User: The target is a tail fiber protein, or possibly one domain of it: MQVGTADKLVSLVGLISIFGKRTFTANDYIRIPDVPGGFIVQFGTATTLASGDTIVTFPIPFPNKVLGIHPSQNNSYTNGAWAAYASKSLSSFALSGWTNATTRIAISVDYFAVGY
The starting design is a 94-residue minibinder: DDFIKELKNPKVREAFRKEVANNLLDMIKQNDPGSYDIAKAFLEKAIKSADNKEERAKAKEAVSSSSKLSKKAKFFIRMFFFAAAILEKIIENS

Predicted structure:
């Protein structure tokens, strides 16, 4: 068990590190390890609308599950604004921006999502 | 699915967290190179405290209150903490 576990651990650590670094685009993902079944972190930017939701499509679809999405507004807005999400799927989610409980606003939003 | 279960092993989990942090540092270097050295220091501390909830909370607060980190660098570092929290939840429930 311990010898087999140690060998497996070295193999898994090696797999996690097997792929070299690449240039990332503004809407992109990392998969660790970079093979099928790896843990995926995706990120990007989208603009919300004064009416209706913005559908944000992930750079790649999650194969199995979306575990969490974190939107963050990136505007300097003196009256305050926030981002929210809904309707998540393996390939997308609905993004919205708000200045109060009932009023939508168009803002720039950075997001990240994690899953596998 | 089997990889997620292997993350119960602390050494596999540490290697995973280091790789996440390295990718985030590459993103910071590409998008906000002036923040790289400061962000590296924060992420190294975050990795060391990732399995201790109290130390993780302290590290997260230090990032939030830093006047030396740009907004973009803070965003990438928050991504690390978010991924780490999700990972902890998966491990607890598996």
């Amino acid at each position: 068990m311990q010898v087999g576990t140690a060998d497996k651990l070295v193999s898994l650590v090696g797999l996690i590190s097997i792929f070299g670094k690449r240039t990332f685009t503004a809407n992109d993902y990392i998969r660790i390890p970079d093979v099928p079944g790896g843990f995926i972190v995706q990120f990007g930017t989208a603009t919300t609308l004064a009416s209706g939701d913005t559908i944000v499509t992930f750079p790649i679809p999650f194969p199995n599950k979306v575990l969490g999405i974190h939107p963050s507004q990136n505007n300097s807005y003196t009256n305050g604004a926030w981002a929210a999400y809904a309707s998540k799927s393996l390939s997308s989610f609905a993004l919205s921006g708000w200045t109060n409980a009932t009023t939508r606003i168009a803002i720039s939003v950075d997001y990240f999502a994690v899953g596998y | 699915d089997d990889f997620i279960k292997e993350l119960k092993n602390p050494k596999v989990r540490e290697a995973f967290r280091k790789e996440v942090a390295n990718n985030l540092l590459d993103m910071i270097k590409q998008n906000d190179p002036g923040s790289y050295d400061i962000a590296k220091a924060f992420l190294e501390k975050a990795i060391k405290s990732a399995d201790n909830k109290e130390e993780r909370a302290k590290a997260k607060e230090a990032v939030s209150s830093s006047s030396k980190l740009s907004k973009k660098a803070k965003f990438f570092i928050r991504m690390f903490f978010f991924a780490a929290a999700i990972l902890e939840k998966i491990i607890e429930n598996s």
What is the site like?

Expert: The target's strands present a hydrophobic surface that includes I30, I32, F39, V41, F43, L67, F112 and V114. It is bordered by loop residue F24 and a helical stretch bearing K8, L9, L12 and I16. The binder meets it with helices 1, 2 and 5. Every structure and binding outcome here is computed, not measured.

User: The first candidate combines M79R and F82H in helix 5. M79 rests on the target's V41, F43 and F112, and F82 on its G68, I69, H70, F112 and V114. Does this variant retain less affinity than the starting design?

Expert: Yes, it is predicted to retain less, and no reliable binding arrangement emerges. Polar side chains probably suit this greasy surface poorly, though the pairing hides each substitution's share. The start remains the running best.

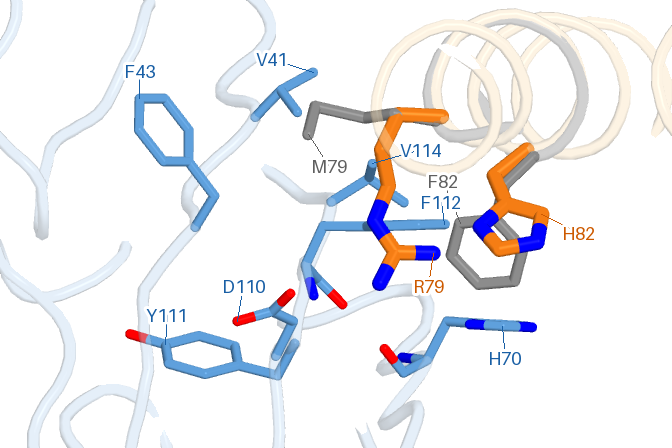
M79R and F82H are overlaid on the earlier pose near target F43, F112 and V114, with old side chains gray, new ones orange and target residues blue. Here and below, any dashes link polar atoms that lie close in one sampled model; the text counts only contacts that most of the models share.

User: Could M79W, at that same spot against target V41, F43 and F112, cost the binder some of its grip?

Expert: Yes, the predicted grip loosens, and the binder's placement becomes uncertain. Tryptophan is hydrophobic but rigid and bulky, so the spot may need methionine's slim, flexible shape as well as its greasiness. M79 stays.

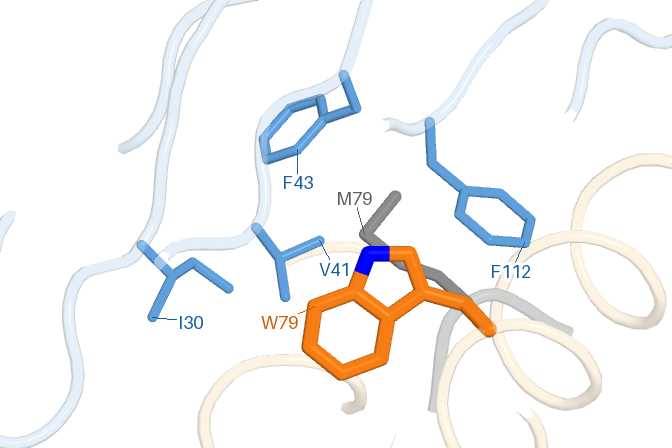
M79W is shown with target I30, V41, F43 and F112.

User: In helix 2, A15 touches target V13, and Q30 hydrogen-bonds to the backbone of target F24. Rate A15N with Q30D as a modification to binding.

Expert: Harmful, most likely: the prediction is worse and gives no dependable pose. Aspartate is shorter than glutamine and lacks its hydrogen-bond donor, while asparagine puts a polar group beside a valine. Either could be responsible, and neither is kept.

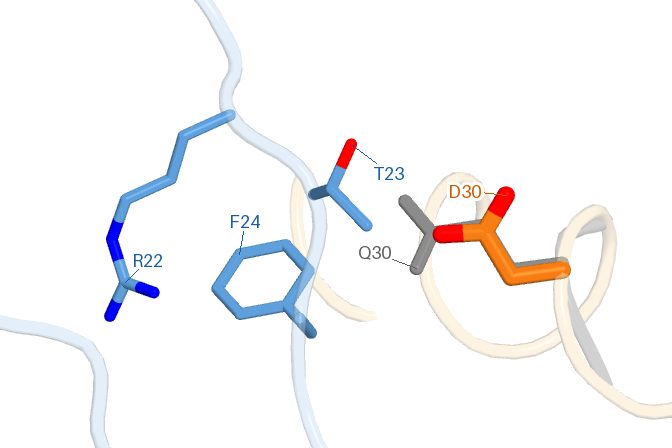
Q30D is overlaid on the earlier pose beside target R22, T23 and F24.

User: Assess whether F82R damages binding. The binder's phenylalanine lies across target G68 to H70, F112 and V114.

Expert: It does; predicted binding suffers, with no convincing placement. Burying a charge here is probably costly. Together with the earlier histidine candidate, this suggests a preference for a nonpolar side chain, and F82 stays.

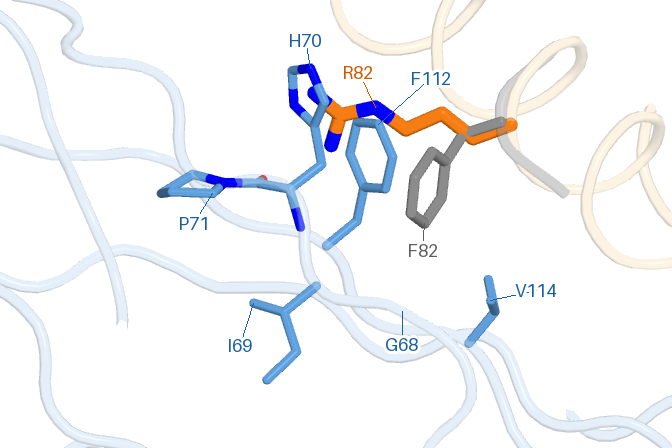
F82R is overlaid on the earlier pose near target H70, F112 and V114.

User: The binder's F16, in helix 2, contacts target I32 and F39. Explain what F16L does to binding.

Expert: It greatly enhances predicted binding and becomes the running best. L16 keeps the I32 contact, while target F39 now meets the binder's F3 and V20 instead. Binder F3 also trades target P33 for Y116. The smaller leucine may let its neighbors settle more closely around F39.

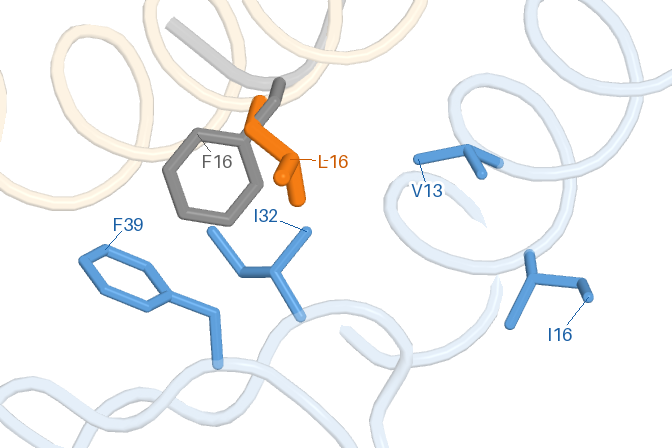
F16L is shown with target V13, I16, I32 and F39.

User: The binder's E19 now leans on target I32. Does E19R reduce affinity?

Expert: Yes, predicted affinity drops sharply, and no trustworthy pose remains. The substitution reverses a charge near the target's K21, so electrostatics could contribute, as could arginine's extra length. E19 is retained.

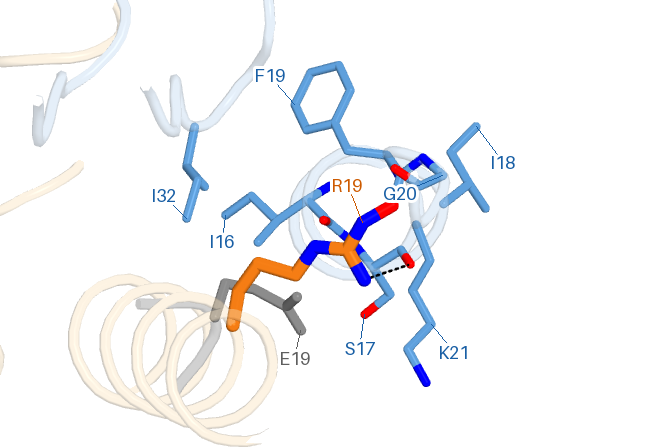
E19R is shown with target I16, S17, K21 and I32.

User: In helix 1, F3 sits against target F39 and Y116. Does the F3V variant retain less affinity than the running best?

Expert: Yes, far less in the prediction, which cannot place the binder with confidence. Valine is hydrophobic too, but probably too short to fill the space the ring occupies. The running best keeps F3.

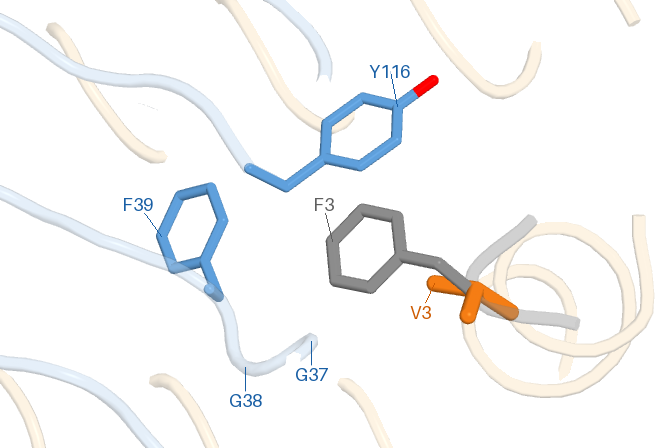
F3V is overlaid on the earlier pose near target F39 and Y116.

User: The binder's F75, in helix 5, lies along target D110, Y111 and F112. Could F75Y cost some grip?

Expert: Yes, the modelled grip loosens greatly, leaving the pose unresolved. Tyrosine adds only a hydroxyl, which suggests that the ring's tip has no spare room or no suitable hydrogen-bond partner. F75 stays.

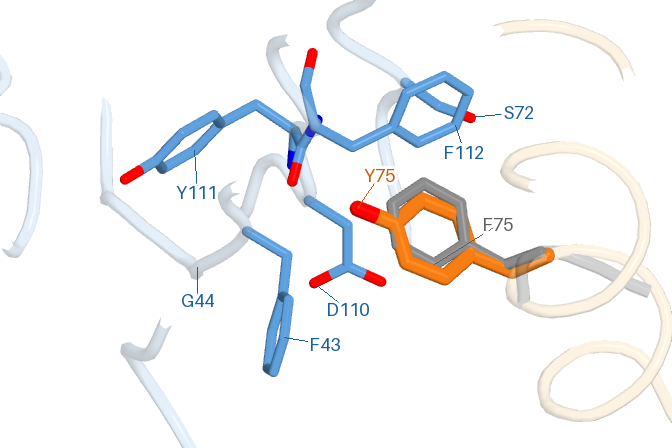
F75Y is overlaid on the earlier pose near target F43, D110, Y111 and F112.

User: The binder's N23 touches target F24 and I30, and its L87 touches target F39. Rate N23R with L87I.

Expert: Beneficial, most likely: predicted binding improves, and both substitutions enter the running best. I87 still meets F39, while R23 lies against target I30 and R22. Binder F3 moves from target F39 and Y116 to I16 and P33. Arginine's long stem may pack well enough to offset the like charge on R22, but the contacts give no clear explanation, and neither substitution can be credited alone.

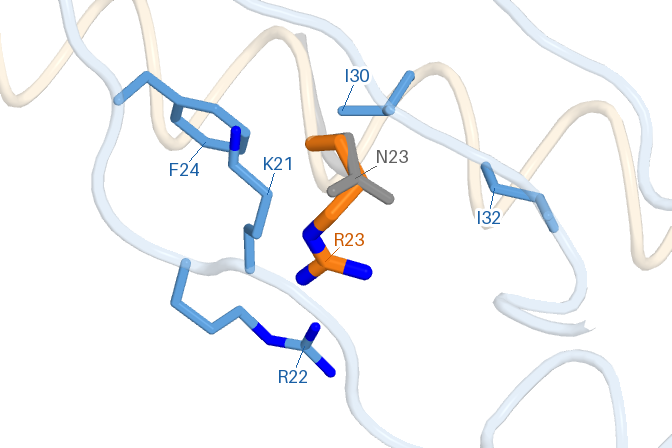
N23R is shown with target K21, R22, F24, I30 and I32.

User: The binder's E6 forms a salt bridge with target K8 and touches L12. Assess whether E6Y damages binding.

Expert: It doesn't; predicted binding is about stable. Y6 gives up those contacts and rests on target L9, which the binder's K11 no longer touches. An exposed salt bridge competes with water and may be worth little. With no clear gain, E6 stays.

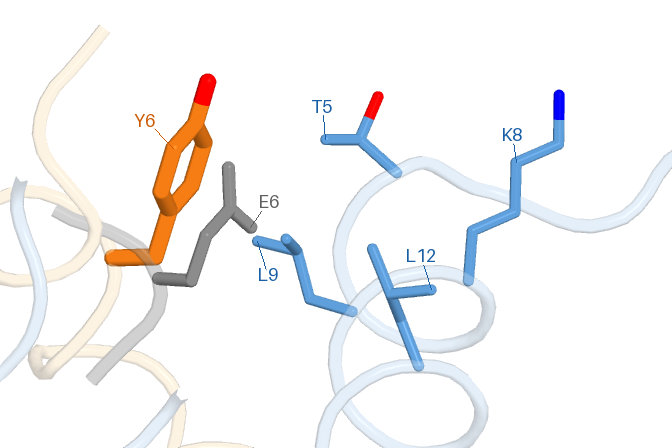
E6Y is shown with target K8, L9 and L12.

User: The binder's L16 now contacts target I32 and F39, and its A83 also touches F39. Explain what L16F with A83G does to binding.

Expert: It impairs predicted binding, so the running best stands. F16 reaches the same target residues, G83 has no lasting contact, and nearby contacts rearrange. The result fits the earlier preference for leucine, but glycine also removes a methyl group from F39 and tends to destabilize helices, so both may contribute.

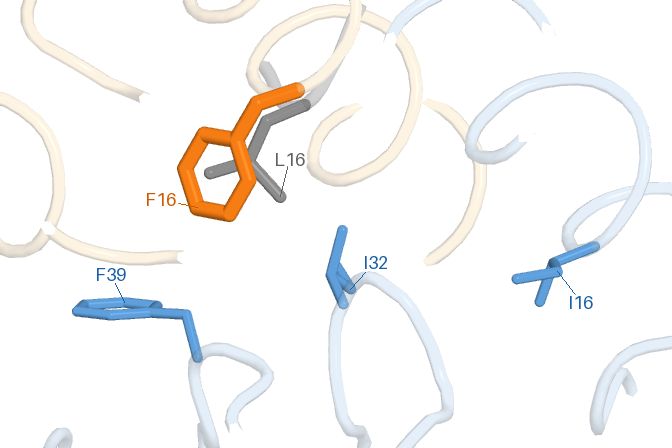
L16F is shown with target I16, I32 and F39.

User: M27, in helix 2, nestles against target F24 and F43. Does M27V reduce affinity?

Expert: No, predicted affinity increases, and this becomes the running best. V27 keeps both aromatic partners. The binder's R23 gains target F24 and I32, and its L24 gains target I30. A compact side chain seems to let the surrounding helix pack more closely.

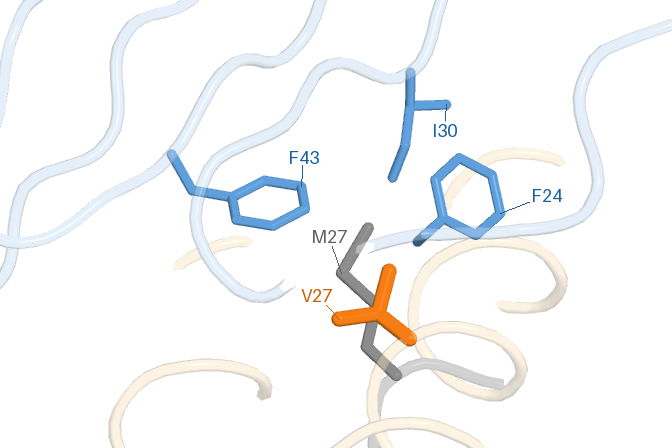
M27V is shown with target F24, I30 and F43.

User: In this running best, binder E6 still pairs with target K8 and touches L12. Does the E6Y variant retain less affinity here?

Expert: No, it is predicted to retain about the same. This time Y6 makes no persistent contact with the target, which suggests that the position contributes little. The substitution is not carried forward.

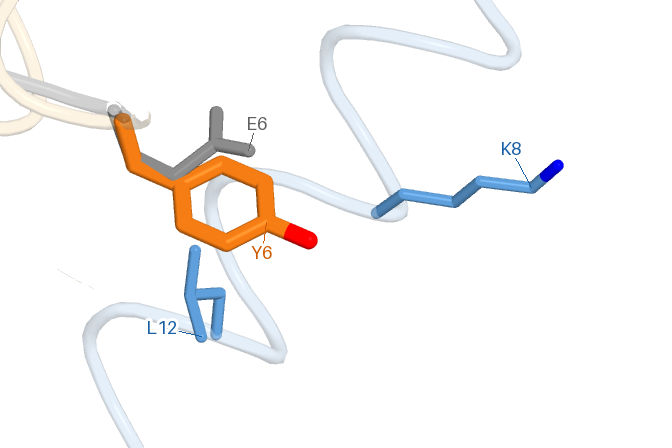
E6Y is shown with target K8 and L12.

User: The binder's V12 only grazes target L9, L12 and I16, while its I86 lies on target F39, L67 and V114. Could V12K with I86D cost some grip?

Expert: Yes, the predicted grip loosens, and neither is kept. K12 touches target A6. D86 keeps L67 and hydrogen-bonds to target H70, but loses F39 and V114. That bond probably cannot repay the lost packing and the cost of stripping water from a carboxylate, although the lysine may share the blame.

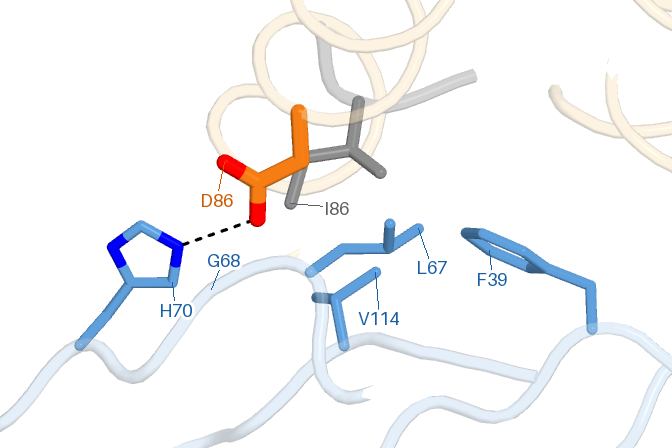
I86D is shown with target F39, L67, H70 and V114.

User: The binder's E19 now touches target I16, S17 and I32. Rate E19R in this setting.

Expert: Harmful, most likely, and by a large predicted margin. R19 keeps I32 and forms a salt bridge with target D34, but leaves I16 and S17. The pose shifts, with binder I4 losing target Y116 and binder V20 losing target I32. Both results for E19R suggest that arginine disturbs the fit, even when it finds a charged partner. E19 stays.

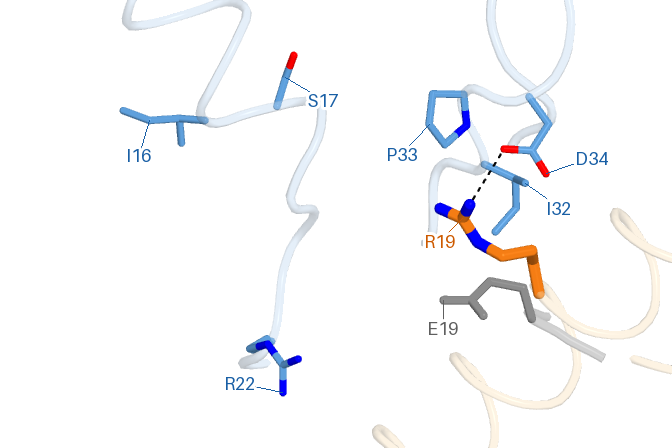
E19R is shown with target I16, S17, I32 and D34.

User: The binder's N31 hydrogen-bonds to the backbone of target F24 and A26 and touches T25. Assess whether N31L damages binding.

Expert: It doesn't; modelled binding is roughly stable. Leucine loses the hydrogen bonds but keeps T25, and binder Q30 picks up target T23. Those bonds may add little, or new packing may compensate. The running best is unchanged.

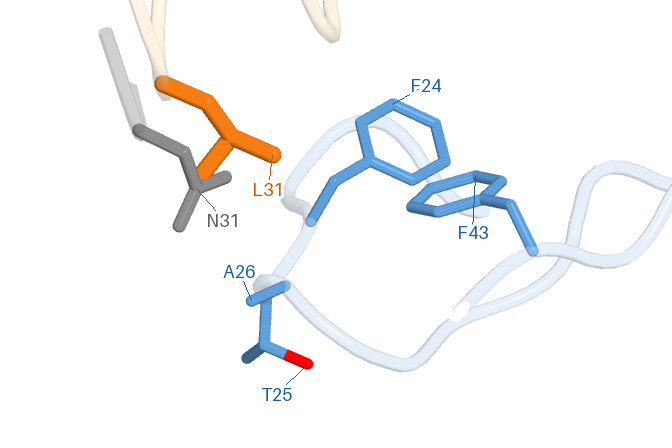
N31L is shown with target F24, T25, A26 and F43.

User: The binder's D2 has no consistent contact with the target. Explain what D2A does to binding.

Expert: It leaves predicted binding essentially unchanged and is not adopted. A2 makes no steady contact either, so the position probably lies outside the interface, despite small contact changes elsewhere.

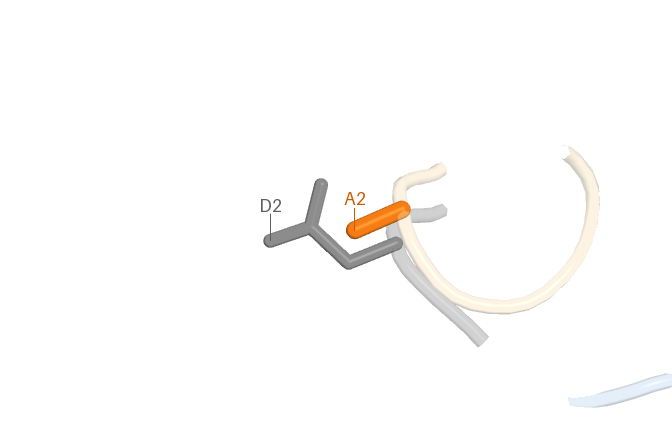
D2A is shown with no target residue close enough to draw.

User: Does E6D reduce affinity? It shortens the binder side chain that pairs with target K8 and touches L12.

Expert: No, predicted affinity seems steady. D6 loses both contacts and touches target L9 instead. As with tyrosine, the salt bridge appears dispensable. The running best keeps E6.

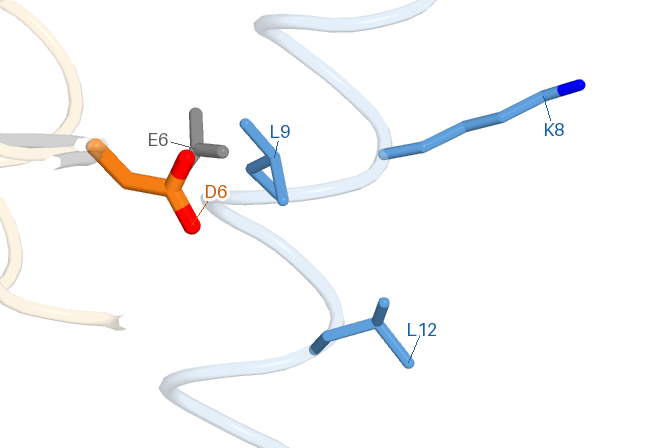
E6D is shown with target K8, L9 and L12.

User: Which design is best overall?

Expert: The one carrying F16L, N23R, M27V and L87I. It is predicted to bind far better than the start, with a confidently modelled interface.
Its sequence is: DDFIKELKNPKVREALRKEVANRLLDVIKQNDPGSYDIAKAFLEKAIKSADNKEERAKAKEAVSSSSKLSKKAKFFIRMFFFAAAIIEKIIENS

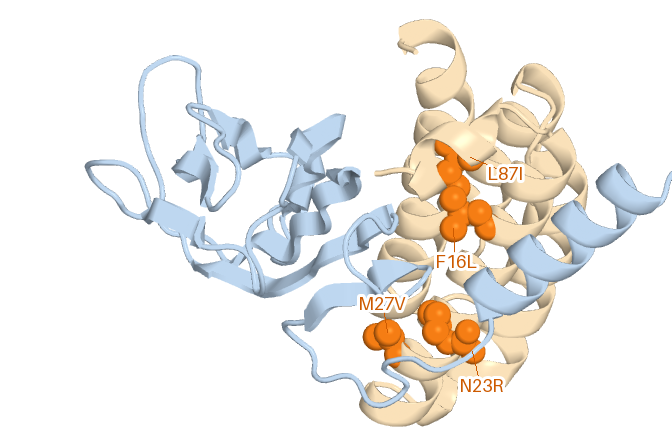
The final complex shows the target in pale blue and the binder in pale orange, with side chains that differ from the start as orange spheres.

User: What does this target want from a binder?

Expert: The predictions favor closely fitted hydrophobic side chains. In helix 5, that means phenylalanine at 75 and 82 and slim methionine at 79, around target F112. Nonpolar residues at 83, 86 and 87 cover target F39, though the evidence there comes from paired substitutions. Helix 1 does better with a large ring at 3 than with valine. In helix 2, smaller is favored at two spots: leucine at 16 against target I32 and F39, and valine at 27 against target F24 and F43. Glutamate is preferred to arginine at 19, while binder R23 and I87 are supported only together.

Binder positions 2, 6 and 31 tolerate the substitutions tried. The predictions argue against charges on the hydrophobic surface, extra bulk at 79, a hydroxyl at 75, and trading good packing for a salt bridge or hydrogen bond.